# Designing a minibinder for a Methanobacterium HIT domain-containing protein

The target is a HIT domain-containing protein from Methanobacterium.

Target sequence: MDCSYCKKLEKYDFGDFIMETTHWIIFLAPQQSNIGTCVVALNRHESDLSGLTREEWLDFGELVREMEETLKKCFDVTLFNWGSLMNASYLKETPDPHVHWHLIPRYDHAVEFEGLVFEDIYFGTMKPRPFRGLPDDVRREIINFIKANHPR

Starting binder: MRKYTKKELQEIKLQIKNYLEFDPKGAAIIREKSGLPKGRIILDKYTPEQLVEIAEVIEKEIEKN

All structures here are modeled, and the effects on binding are computed estimates that no experiment has tested.

1. Problem: What do F22Y in the binder's first helix and I42A in a loop do to the starting design? Solution: They are predicted to impair binding severely and are dropped. Originally, F22 rests against target L85, H102 and I104, and I42 against target K92 and E93. The mutant cannot be placed reliably on the target, so neither the added hydroxyl nor the shortened side chain can be singled out.

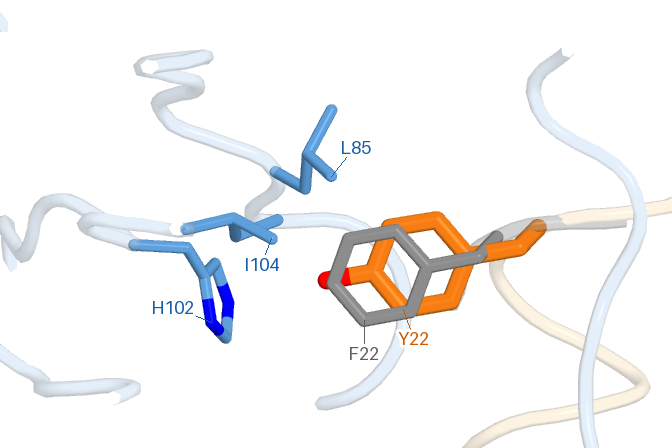
F22Y beside target L85, H102 and I104, with the old side chain gray, the new one orange and target residues blue. Each close-up shows one of several predicted models, with close polar atoms joined by dashes; the text follows the consensus of the predictions, so the two can differ.

2. Problem: How does the starting design respond to L14F in the first helix and N65M at the C terminus? Solution: The calculation disfavors the pair, which is discarded. Phenylalanine keeps leucine's contacts with target P30 and F131 but loses target D13. Methionine lies against target K127 and P128, where asparagine only grazed target Y122 and K127. Either change could be responsible.

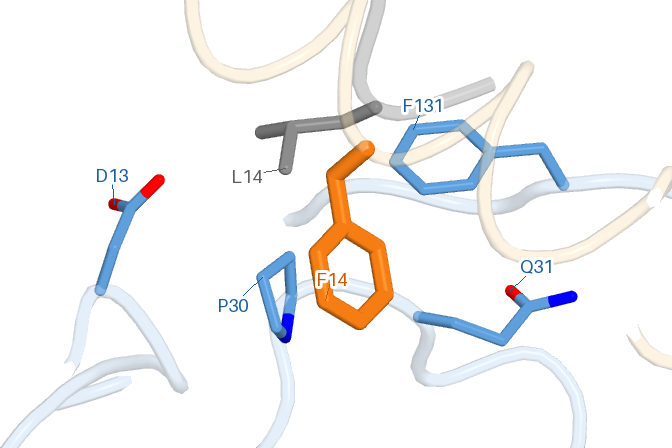
L14F with target D13, P30, Q31 and F131.

3. Problem: What if the binder's loop takes I41H and I42P? Solution: By the model, this mutant is far less likely to bind, and the starting design stands. The two isoleucines cover target L91, K92 and E93, whereas the mutant has no dependable placement. Proline may distort the adjacent backbone hydrogen bond between binder L43 and target L91, though histidine could also contribute.

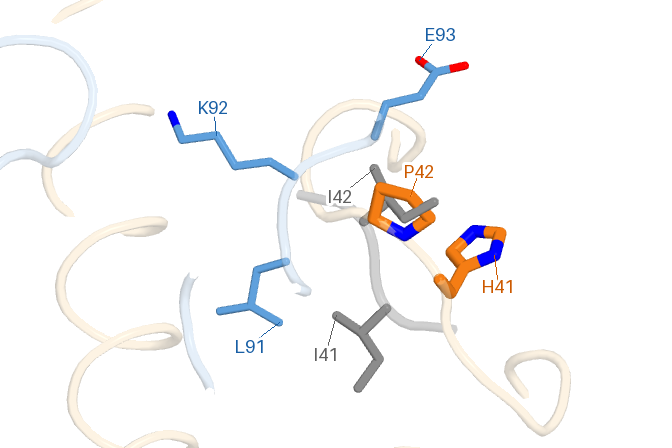
I41H and I42P with target L91, K92 and E93.

4. Problem: What follows from N18D in the first helix? Solution: It is predicted to improve binding, giving the best design so far. Aspartate retains asparagine's packing against target Q31 and F131, and adds a hydrogen bond to Q31 and a salt bridge to target R129. A negative charge of similar size apparently suits these polar neighbors. Binder E21 also gains a hydrogen bond to the backbone of target A88.

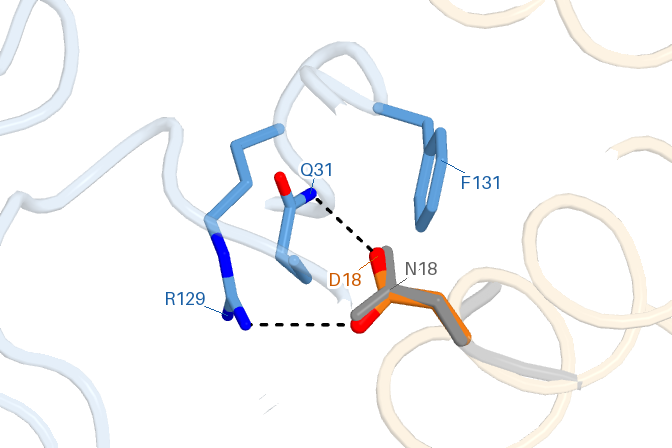
N18D with target Q31, R129 and F131.

5. Problem: How do K25N in a loop and S34L in the second helix affect that design? Solution: The calculation favors them, and both join N18D. Neither position contacts the target steadily, before or after. Binder E21 gains hydrogen bonds to the backbone of target M86 and N87, suggesting an indirect effect that cannot be assigned to either change.

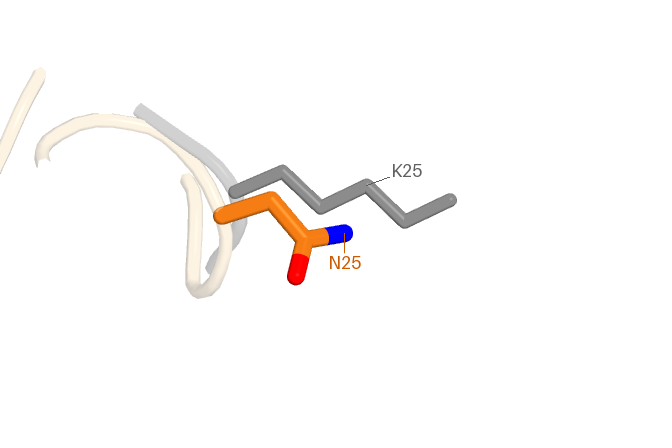
K25N, with no target residue near enough to draw.

6. Problem: What about L14Y with I62L in the third helix? Solution: The pair is expected to hurt and is left out. Tyrosine keeps target D13, P30 and F131, while position 62 trades target R129 for P128. Binder D18 loses target F131, and binder F22 loses target H102. Both mutants with a ring at 14 fare worse, hinting at crowding, but each carries a second change.

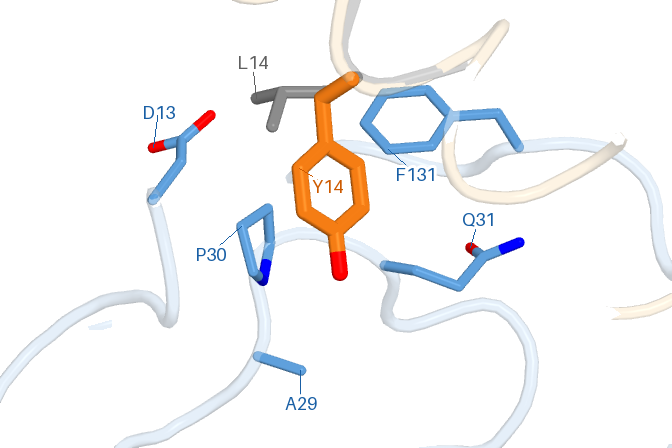
L14Y with target D13, A29, P30, Q31 and F131.

7. Problem: What does L14N do alone? Solution: Predicted binding is about unchanged, and leucine stays. Asparagine still meets target P30 and F131 but loses D13, while binder K7 gains a salt bridge to target D136. Position 14 seems not to require a hydrophobic side chain.

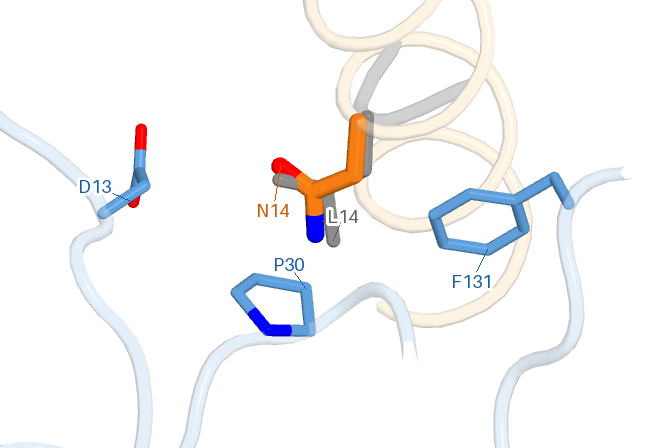
L14N with target D13, P30 and F131.

8. Problem: How does the loop change R40Y fare? Solution: It is disfavored by the calculation, so arginine remains. Arginine hydrogen-bonds to the backbone of target Y90, K92 and E93, whereas tyrosine keeps only the packing against Y90. A single hydroxyl probably cannot replace a guanidinium group that donates to several carbonyls at once.

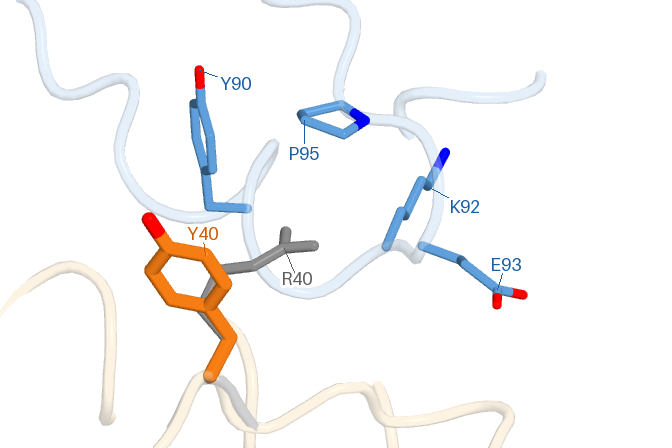
R40Y with target Y90, K92, E93 and P95.

9. Problem: What happens with Q15L and E21D, both in the first helix? Solution: The model makes this mutant less likely to bind, and neither change is kept. Position 15 still touches target F131. The shorter acid at 21 keeps backbone hydrogen bonds to target N87 and A88 but loses M86, and binder Q10 loses its bond to target D13. These losses may matter, but neither change is tested alone.

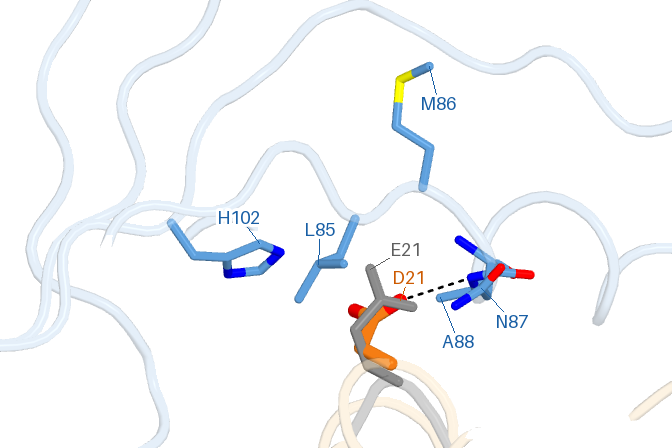
E21D with target L85, M86, N87, A88 and H102.

10. Problem: What is the effect of E21L? Solution: It is expected neither to help nor to hurt, and glutamate stays. Leucine gives up the hydrogen bonds to the target backbone and lies against target L85 and H102, while binder F22 exchanges target H102 for M126. Nonpolar packing may offset the lost bonds.

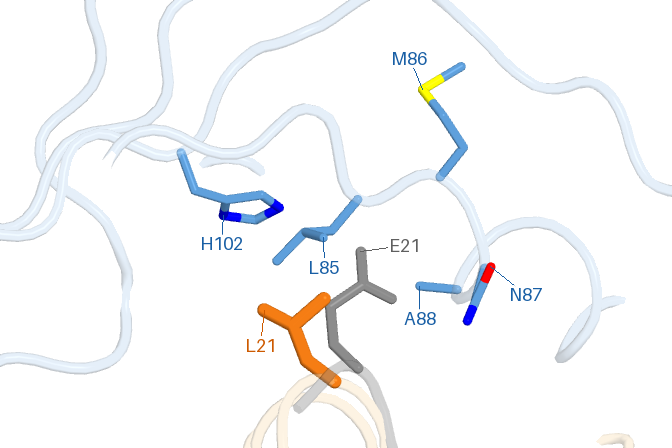
E21L with target L85, M86, N87, A88 and H102.

11. Problem: What comes of E11D in the first helix and I42E in the loop? Solution: Binding is predicted to be impaired, so both are dropped. Either acid at 11 only brushes target F131. Glutamate at 42 loses most of isoleucine's packing against target K92 and E93, and binder K45 loses its salt bridge to E93. Repulsion from that target glutamate is a plausible cause.

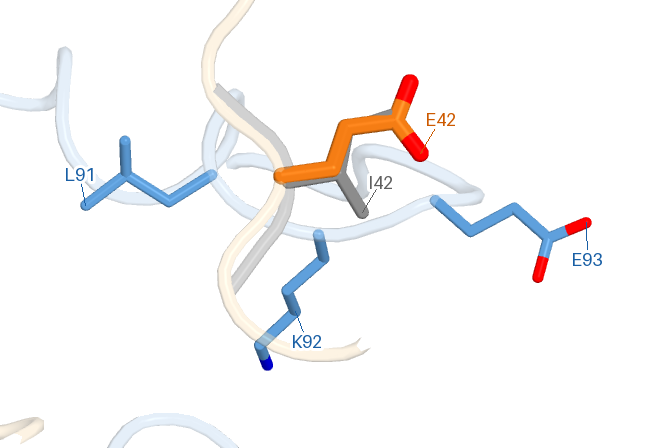
I42E with target L91, K92 and E93.

12. Problem: How do K7N and E21M in the first helix compare with the best design so far? Solution: The calculation has no clear preference, and neither is adopted. Position 7 has no lasting target contact either way. Methionine at 21, like leucine, forgoes the backbone hydrogen bonds and meets target L85 and H102, again suggesting that packing can compensate.

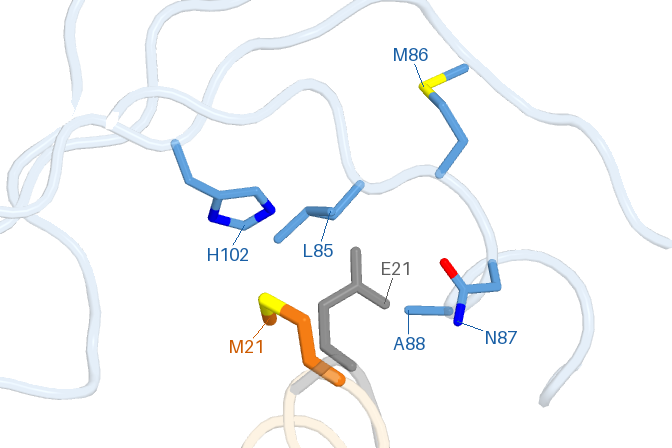
E21M with target L85, M86, N87, A88 and H102.

13. Problem: What if Q15V accompanies D23F, just beyond the first helix? Solution: By the model, the mutant is about as likely to bind, and it is set aside. Valine preserves the contact with target F131, and phenylalanine reaches target K127 as well as P128. Binder K17 loses a salt bridge to target D13, perhaps canceling any gain.

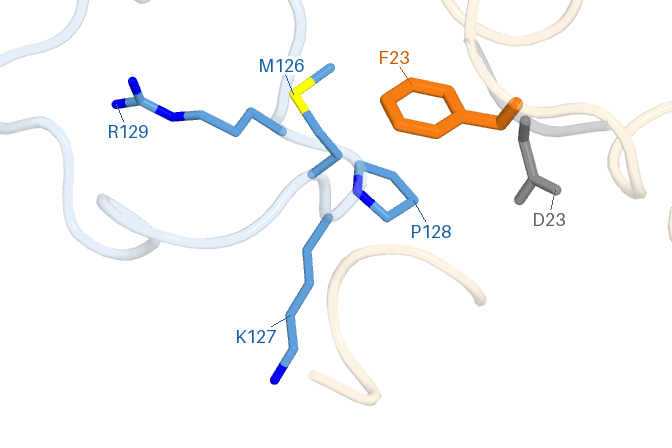
D23F with target M126, K127, P128 and R129.

14. Problem: What does D18S do? Solution: It is expected to hurt, and aspartate is retained. Serine still touches target F131 but loses both packing and hydrogen bonding with target Q31. As with asparagine, the missing bond suggests that aspartate's reach and charge matter together.

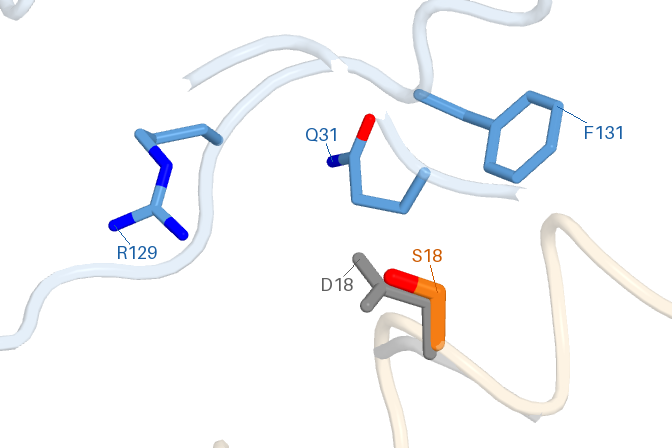
D18S with target Q31, R129 and F131.

15. Problem: How does F22V fare alone? Solution: The calculation disfavors it, so phenylalanine stays. Valine contacts target P128 instead of L85, H102 and I104, and neighboring binder E21 loses its bonds to the backbone of target M86 and N87. The ring probably fills a space that valine cannot, steadying this end of the helix.

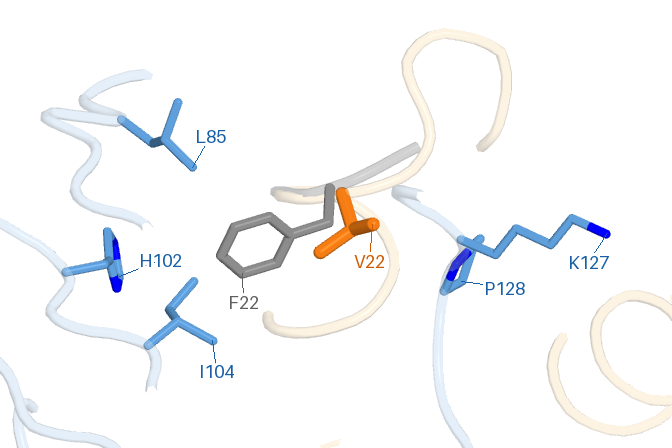
F22V with target L85, H102, I104, K127 and P128.

16. Problem: What results from the loop change D23S with R31K in the second helix? Solution: The pair is predicted to improve binding, and both are kept. Serine only skims target P128, which aspartate rested against, and neither residue at 31 has a steady target contact. Binder N65 loses target Y122 and K127. These contacts do not explain the gain.

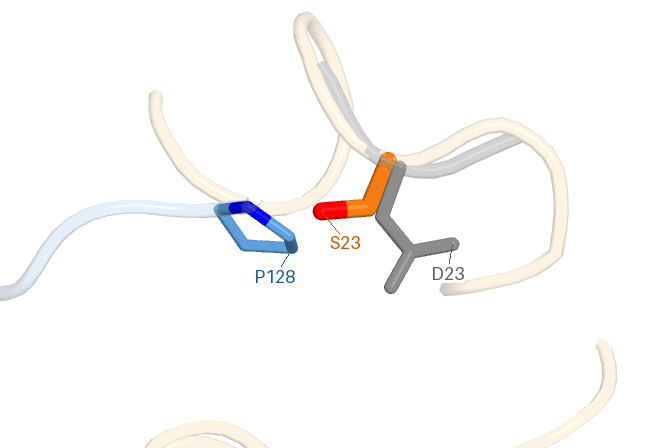
D23S with target P128.

The best design overall carries N18D, D23S, K25N, R31K and S34L, and by the model is far more likely to bind than the start.

Final binder: MRKYTKKELQEIKLQIKDYLEFSPNGAAIIKEKLGLPKGRIILDKYTPEQLVEIAEVIEKEIEKN

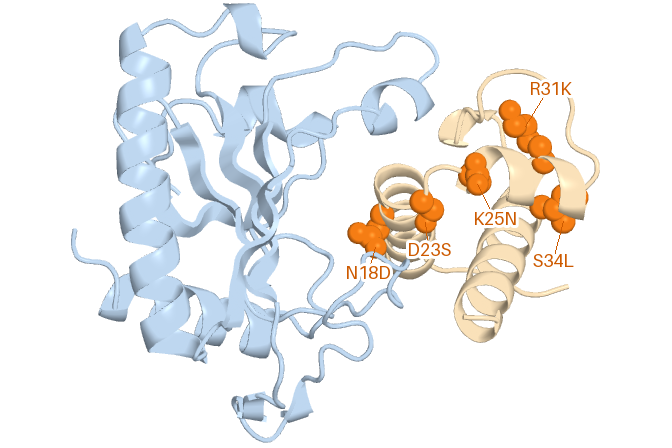
The final complex, with the target pale blue, the binder pale orange and side chains that differ from the start as orange spheres.

The predictions favor an interface carried by the binder's first helix and the loop spanning 40 to 45. In the helix, they prefer aspartate at 18, facing target Q31 and R129, and phenylalanine at 22, against target L85, H102 and I104. Binder position 21 accepts glutamate for backbone hydrogen bonds, or leucine or methionine for packing, while 14 accepts leucine or asparagine. In the loop, they favor arginine at 40 for bonding to the target backbone, with isoleucines retained at 41 and 42 along target L91 to E93.

The calculation argues against serine at 18, valine at 22 and tyrosine at 40. Evidence from paired changes alone also cautions against rings at 14, aspartate at 21, tyrosine at 22 and replacing either loop isoleucine. The favored pairs K25N with S34L, and D23S with R31K, suggest that positions with little or no target contact matter too.